# A Helical Minibinder for Erwinia Hcp

The target is an Hcp family effector of the type VI secretion system of Erwinia.

Target sequence: MSTDIFLKIDGVTGESRDARHQGWIQIESFSWGATQPSGMETGSGGGSGKVIYRDLTVNAFIDKATSGLVRYVSNGKHINSVQLSSCKAGGEQLEFFRITLKQVMVTDVIFNGASEQDLFGVTYCFRAAEVSNHYFEQTQEGSRGAEFSSGWNIKENREI

Starting binder sequence: DNSSLLGLSDDEILLYVLEIALAMVVKNLKVKLSKKEFKKLVKEMFKAVISGDRELVIATFKSVIARLKALKAKQEAEEKKQ

Predicted structure:
């Protein structure tokens, strides 16, 4: 009950009425990450291995945005930008983590039906040519503090 | 099965999605549901979703599932009388 997660997809309107995320899609959970295949090996020829960025996977309930996701997974068109924003729940909804994907394909729309579920769930997966992320510290007074960021051009295997 | 969705409006796609989702739940609960009852539930879910009110959507989805579970229990009771 301490985190609200919002997803903005260019060209797709969600149902959020949050003051800072109007029209975004509300997300229940997500997973994302990157893996560097090469180990801590000695050797003068050691260029780093190519980093593997995992698809951004989000879990949500079916809402009016779902039709747009189905359209994109069906037509294979790219989306210019997808942004995930994690905010601390409460009055201020302070963002502490952000992922931005550019040149994005919807790779999966998966409907979750289970007899013990009380809701109609859906999973969306996104693959991108570029990724960036931001982490925002919170001050002792509860406001936004320092920002840390990184970016990677996955297609070209280079830092942005 | 879903390859023809590209020619549909957003509302038509949403109805289709809700039909699939409800069908999956009905199958998993092993509840018998008439075509008329099924379409009525899909229409109810659709109205909630297009309202754009997330709390209404959640409440409606929970209500639909609870009613399906109650119907399944009733059907099991009737089957034992046979």
């Amino acid at each position: 009950m301490s985190t609200d997660i919002f997803l903005k997809i260019d060209g797709v309107t969600g149902e959020s009425r949050d003051a800072r995320h109007q029209g975004w899609i509300q997300i229940e959970s997500f997973s994302w990450g990157a893996t560097q295949p090469s180990g801590m090996e000695t050797g003068s020829g050691g260029g780093s291995g190519k980093v593997i960025y995992r698809d951004l996977t989000v879990n949500a309930f079916i809402d009016k945005a779902t039709s747009g996701l189905v359209r994109y997974v069906s037509n294979g068109k790219h989306i210019n930008s997808v942004q995930l924003s994690s905010c601390k729940a409460g009055g201020e909804q302070l963002e502490f983590f952000r992922i931005t994907l550019k040149q994005v394909m919807v790779t999966d729309v998966i409907f979750n039906g289970a007899s013990e579920q009380d809701l109609f769930g859906v999973t969306y997966c996104f693959r991108a040519a570029e990724v960036s992320n931001h982490y925002f510290e919170q001050t002792q007074e509860g406001s936004r503090g320092a920002e840390f960021s990184s970016g990677w051009n996955i297609k070209e295997n280079r830092e942005i | 099965d879903n390859s023809s969705l590209l020619g549909l409006s957003d509302d038509e796609i949403l109805l289709y999605v809700l039909e699939i989702a409800l069908a999956m739940v009905v199958k998993n609960l092993k509840v018998k549901l008439s075509k008329k009852e099924f379409k009525k539930l899909v229409k109810e879910m659709f109205k909630a979703v297009i309202s754009g009110d997330r709390e209404l959507v959640i409440a409606t989805f929970k209500s639909v599932i609870a009613r399906l579970k109650a119907l399944k229990a009733k059907q099991e009771a009737e089957e034992k009388k046979q």

The site on the target combines a hydrophobic patch (Ile62, Phe111, Leu119 and Phe120), a helix bearing Thr66, Ser67, Val70 and Arg71, and a strand running through Asn112, Gly113 and Ala114. It also includes the acidic Glu28 and Asp118. The 82-residue binder meets it mainly with its first and third helices.

All structures here are modeled, so every effect on binding is a prediction rather than a measurement. Each variant is made from, and compared with, the best design so far, called the template. Substitutions always refer to the binder.

## 1. Lys69Arg

On the matter of Lys69Arg, predicted binding is essentially unaffected. Either side chain reaches from helix 3 to form a salt bridge with target Asp118, which suggests that the two positive groups serve equally well. The template keeps lysine.

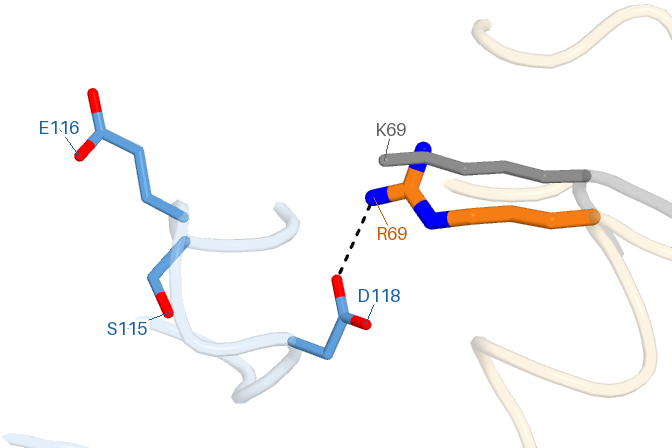
Lys69Arg near target Ser115, Glu116 and Asp118, with the old side chain gray, the new one orange and target residues blue. Each close-up shows one of several predicted models, with close polar atoms joined by dashes; the text counts only contacts that most of the models share.

## 2. Val25Ala/Val57Thr

With Val25Ala/Val57Thr, the binder is predicted to hold the target more avidly. In helix 1, the smaller Ala25 still rests against target Phe120. In helix 3, Val57 grazes target Glu15 and Ile62, whereas threonine grazes only Ile62.

Elsewhere, binder Asp10 and Leu18 gain contact with target Ser67 and Ile62, respectively, while binder Lys62 loses its packing against target Asp118. Less bulk at position 25 may let helix 1 settle closer, but neither substitution is tested alone. Both enter the template.

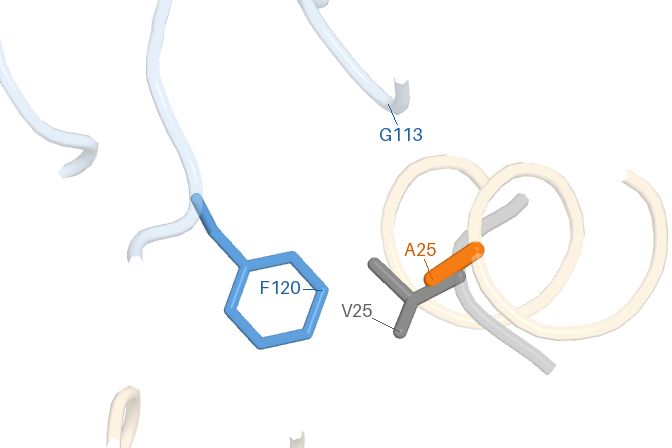
Val25Ala beside target Gly113 and Phe120.

## 3. Asn2Lys/Ile65Val

The computed binding outcome for Asn2Lys/Ile65Val, relative to the template, is a wash. Loop position 2 makes no lasting target contact with either residue. In helix 3, the shorter Val65 gives up target Leu119 but retains Asp118 and Phe120. Neither substitution is kept.

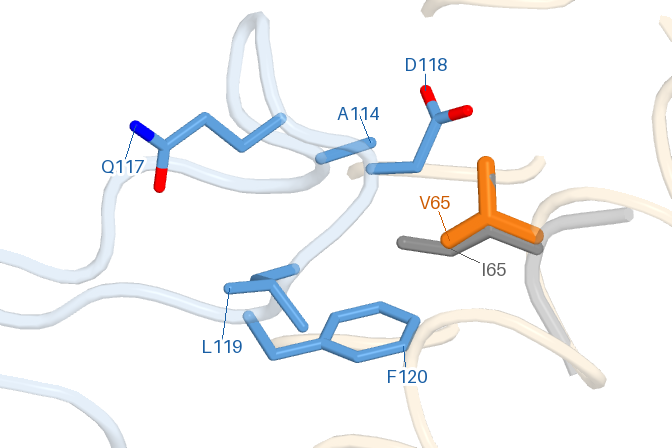
Ile65Val among target Ala114, Asp118, Leu119 and Phe120.

## 4. Phe61Leu

In the case of Phe61Leu, predicted binding suffers. The binder's Phe61 ring extends from helix 3 across target Ile62, Leu119 and Phe120, whereas leucine reaches only Phe120. Hydrophobic character alone seems insufficient, and the breadth of a ring is probably needed to span the patch. Phenylalanine stays.

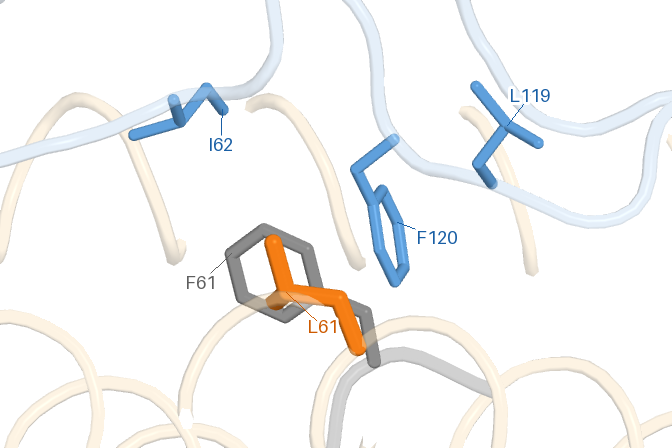
Phe61Leu facing target Ile62, Leu119 and Phe120.

## 5. Leu8Gln

With Leu8Gln, the binder is expected to bind much as before. This loop residue hydrogen-bonds to target Arg71 through its backbone, and glutamine preserves the bond, which plausibly explains the tolerance. The template is unchanged.

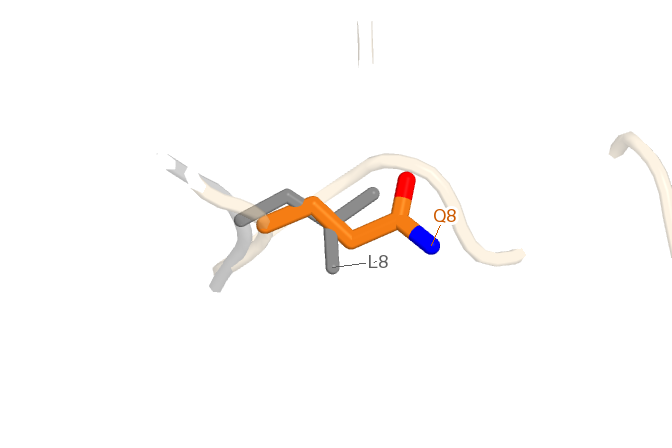
Leu8Gln, with no target residue close enough to be drawn.

## 6. Leu22Trp

The predicted outcome for Leu22Trp, set against the template, is a large loss. Leucine in helix 1 only brushes target Phe120, while tryptophan packs against it. However, binder Val17, Met24 and Met45 lose their respective contacts with target Thr66, Phe111 and Phe120. The bulky indole appears to gain its contact by disturbing the surrounding fit, and it is discarded.

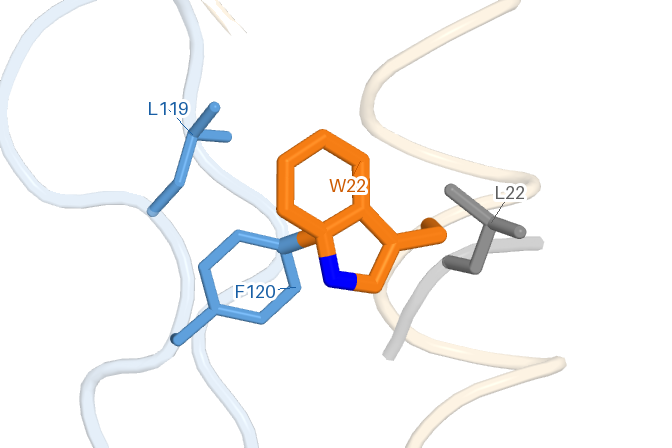
Leu22Trp next to target Leu119 and Phe120.

## 7. Arg54Ser

As for Arg54Ser, modeled binding weakens. Arginine in helix 3 lies against target Gln26 and forms a salt bridge with Glu28. Serine exchanges these for a hydrogen bond to target Glu15, and binder Asp10 also parts from target Ser67. A short neutral side chain seems a poor replacement for a long one that pairs with an acid, so arginine remains.

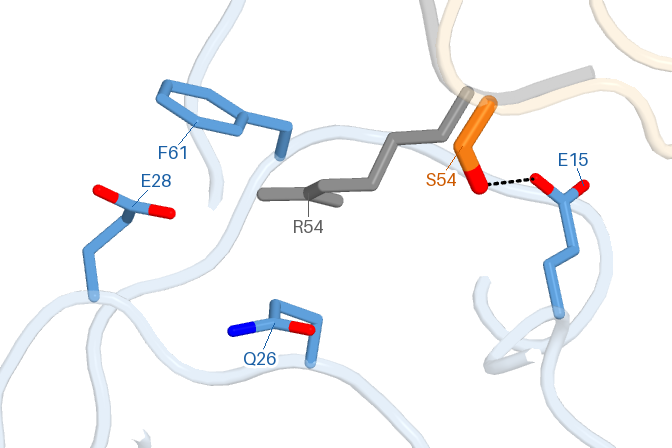
Arg54Ser with target Glu15, Gln26, Glu28 and Phe61.

## 8. Leu29Ile

With Leu29Ile, the computed affinity stays about the same. Leucine at this helix 1 position has no persistent contact in the template, and isoleucine merely skims target Ser115. Moving a branch point so far toward the periphery probably matters little. The substitution is not adopted.

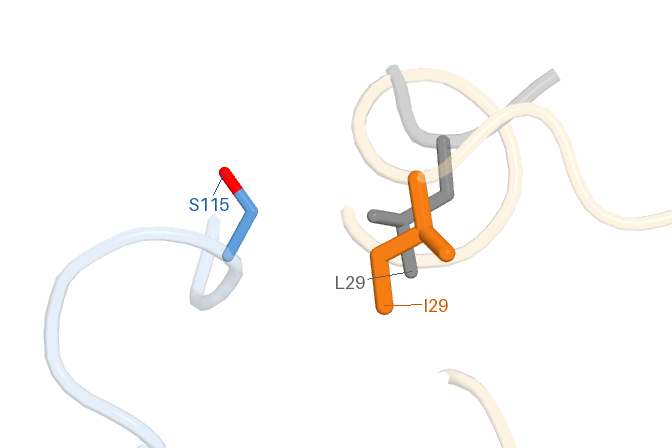
Leu29Ile near target Ser115.

## 9. Ala25Leu/Gly52Tyr

The modeled binding outcome for Ala25Leu/Gly52Tyr, compared with the template, is a loss. Leu25 touches target Phe120, as alanine does. Loop residue Gly52 lightly touches target Glu15, Arg17 and Lys64, while tyrosine lies firmly against Lys64.

Binder Asp10, Leu18 and Met24 lose contact with target Ser67, Ile62 and Gly113, respectively. The Asp10 and Leu18 contacts first appear in the variant that introduces Ala25, which hints that bulk here props helix 1 away. Replacing a flexible loop glycine could also be responsible. Neither substitution is retained.

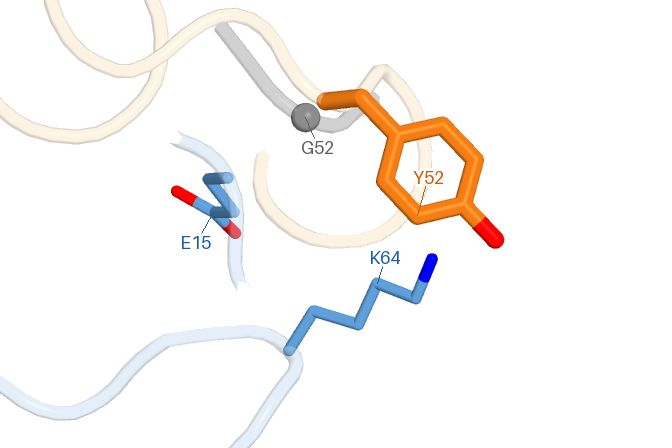
Gly52Tyr beside target Glu15 and Lys64.

## 10. Asn28Arg

On the matter of Asn28Arg, predicted binding hardly moves. Asparagine in helix 1 rests on target Ser115, whereas arginine hydrogen-bonds to the backbone of target Ala114. The cost of ordering a long, charged side chain may offset the new bond. The template stands.

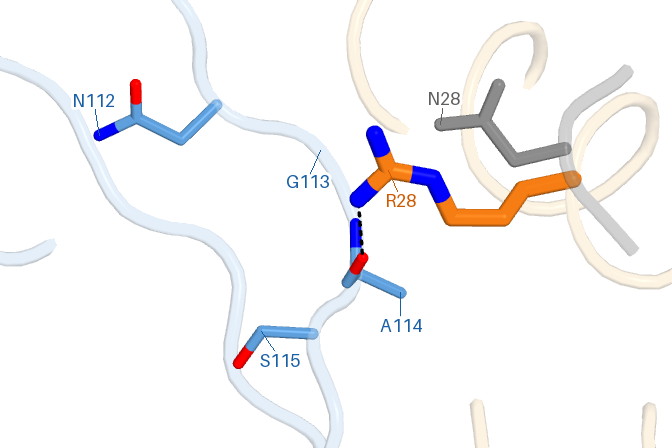
Asn28Arg alongside target Asn112, Gly113, Ala114 and Ser115.

## 11. Ile65Val

With Ile65Val alone, the binder is predicted to bind about as well as before. Valine again keeps target Asp118 and Phe120 while releasing Leu119, and binder Ile58 also loses touch with that leucine. These particular contacts appear dispensable, but shedding them brings no advantage, so isoleucine stays.

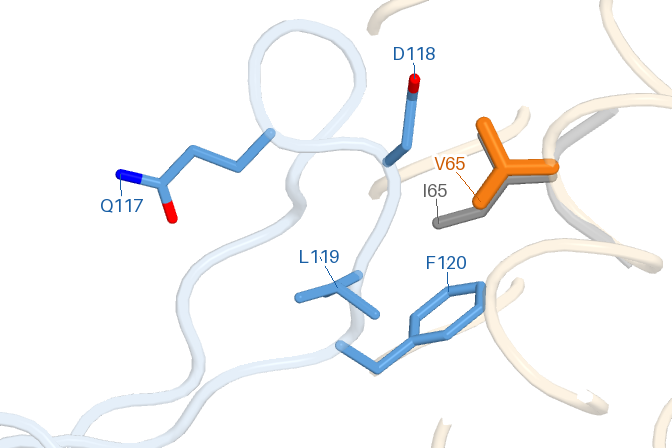
Ile65Val with target Gln117, Asp118, Leu119 and Phe120.

## 12. Leu18Tyr

The computed outcome for Leu18Tyr, with the template as reference, is a severe loss. Leucine in helix 1 sits against target Ile62. The tyrosine variant cannot be placed reliably on the target, so no new contacts explain the result. A larger, rigid ring may simply not fit here. Leucine is kept.

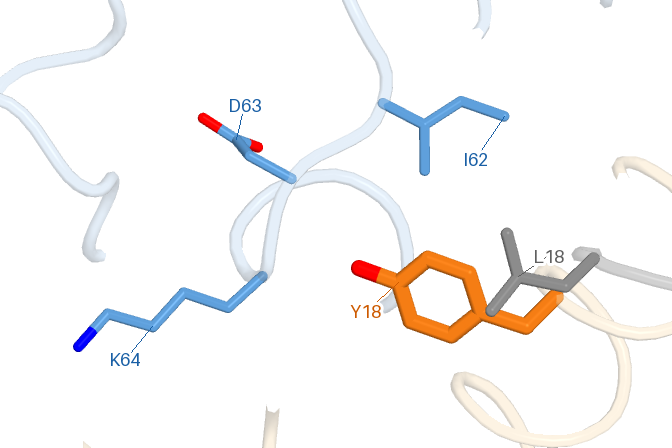
Leu18Tyr near target Ile62, Asp63 and Lys64.

## 13. Phe61Tyr

In the case of Phe61Tyr, predicted binding improves. Tyrosine preserves the ring's packing against target Ile62, Leu119 and Phe120 and adds a hydrogen bond to the backbone of Ile62. Taken with the leucine variant, this suggests that the ring covers the patch while the hydroxyl finds a polar partner at its edge. Tyr61 joins the template.

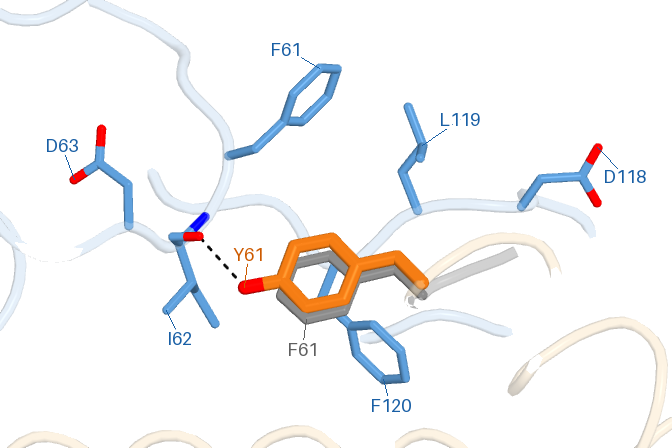
Phe61Tyr in the binder, facing the target's own Phe61, Ile62, Leu119 and Phe120.

## 14. Ile50Gln/Ile58Met

With Ile50Gln/Ile58Met, the expected affinity is little changed. Position 50 in helix 2 only grazes target Lys64 with either side chain. In helix 3, methionine reproduces isoleucine's packing against target Phe61 and Leu119, although binder Arg54 loses contact with that phenylalanine. The exchange looks roughly even and is not carried forward.

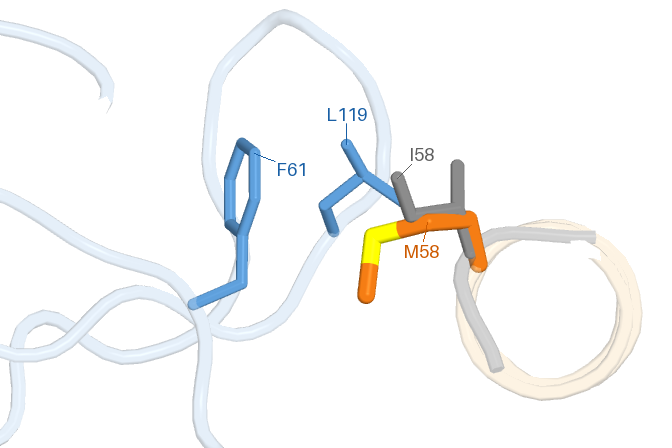
Ile58Met against target Phe61 and Leu119.

## 15. Gly7Lys

The predicted binding outcome for Gly7Lys, relative to the template, is neutral. Neither residue engages the target consistently from this loop. Neighboring binder Leu6 gains a backbone hydrogen bond to target Arg71, but without evident benefit. Glycine remains.

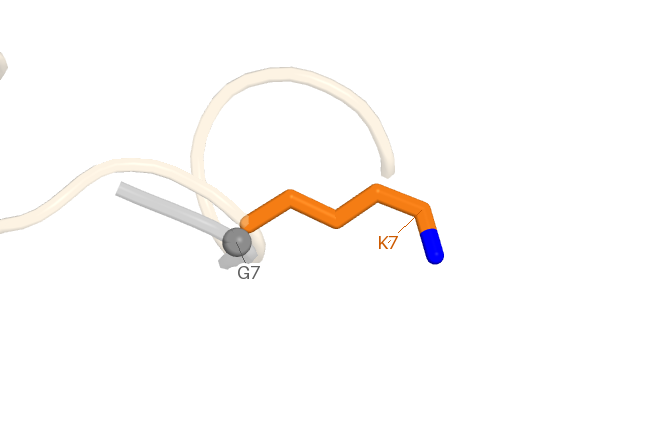
Gly7Lys, with no target residue near enough to be shown.

## 16. Val17Lys/Met45Leu

As for Val17Lys/Met45Leu, computed binding suffers greatly. In the template, Val17 of helix 1 nestles among target Ile62, Thr66 and Phe111, and Met45 of helix 2 meets target Phe120. The variant yields no dependable bound arrangement. Burying a lysine charge in largely nonpolar surroundings is a likely cause, though a contribution from Met45Leu cannot be excluded. Both are dropped.

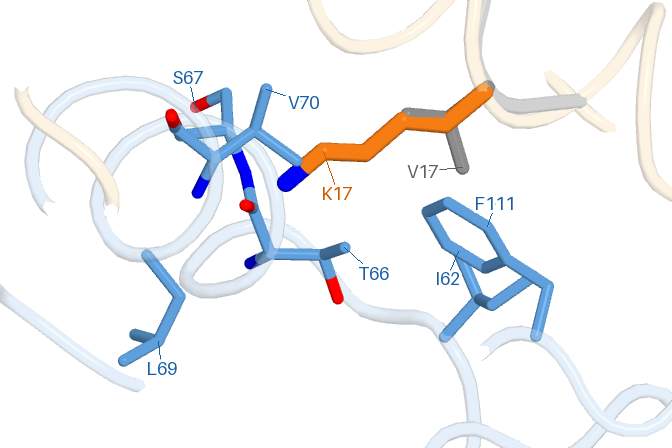
Val17Lys, overlaid on the template's pose, among target Ile62, Thr66, Val70 and Phe111.

## 17. Asn28Gln

With Asn28Gln, the binder is predicted to grip the target more tightly. Asparagine has no stable contact in the current template. Glutamine, one methylene longer, hydrogen-bonds to the backbone of target Asn112 and Ala114 and lies against Gly113. Its amide can both donate and accept hydrogen bonds, and apparently matches the strand in a way that the shorter asparagine and the donor-only arginine do not. Gln28 enters the template.

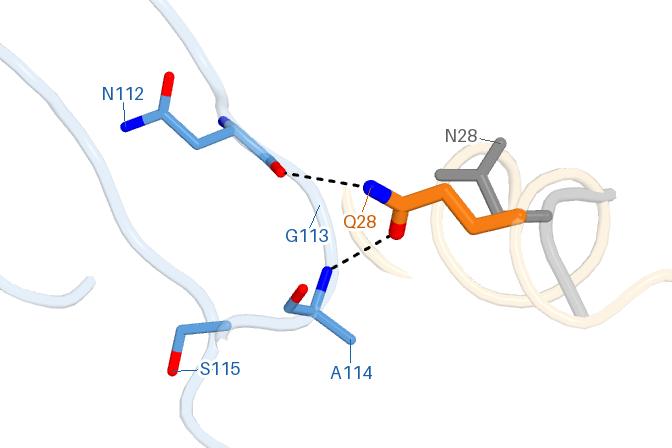
Asn28Gln alongside target Asn112, Gly113, Ala114 and Ser115.

## 18. Met24Lys

The modeled binding outcome for Met24Lys, set against the template, is a wash. Lysine in helix 1 retains methionine's contacts with target Asn112 and Gly113 but loses Phe111, while binder Leu22 gains packing against target Phe120. The hydrocarbon stem of lysine may partly stand in for methionine while its charge stays solvated. Methionine is retained.

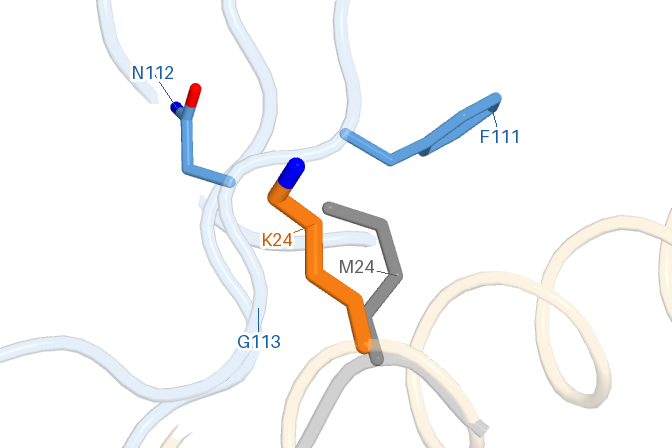
Met24Lys beside target Phe111, Asn112 and Gly113.

## The resulting design

The best design overall carries Val25Ala/Asn28Gln/Val57Thr/Phe61Tyr. Its predicted binding is far better than that of the starting design, and its interface is modeled with confidence.

Final sequence: DNSSLLGLSDDEILLYVLEIALAMAVKQLKVKLSKKEFKKLVKEMFKAVISGDRELTIATYKSVIARLKALKAKQEAEEKKQ

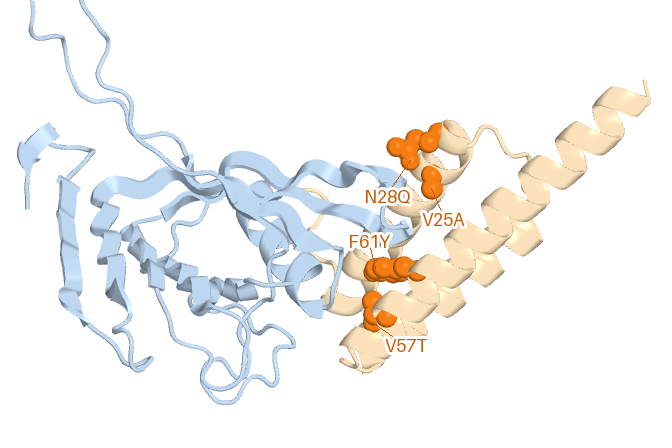
The final complex, with the target pale blue, the binder pale orange and side chains that differ from the start as orange spheres.

## What this target wants from a binder

The predictions favor a close fit over the target's hydrophobic patch, supplemented by hydrogen bonds to its backbone. Binder position 61 does best with an aromatic ring, especially tyrosine, which spans target Ile62, Leu119 and Phe120 and bonds to the Ile62 backbone. Position 28 favors glutamine, which reaches the target strand at Asn112 and Ala114.

Around these, the favored binder keeps modest aliphatic side chains at Val17, Leu18 and Leu22, with Met45 and a small Ala25 against target Phe120. The evidence for positions 17, 25 and 45, as for Thr57, comes only from paired substitutions. At the rim, the models favor binder Arg54 opposite target Glu28 and accept lysine or arginine at position 69 opposite target Asp118. Binder Asp10 pairs with target Arg71, though it is never varied.

The substitutions tried at binder positions 2, 7, 8, 24, 29, 50, 58 and 65 make little predicted difference. The models disfavor large aromatics at 18 and 22, loss of the ring at 61 and loss of the salt bridge at 54. Less certainly, they also disfavor a charge at 17 and added bulk at 25 or 52.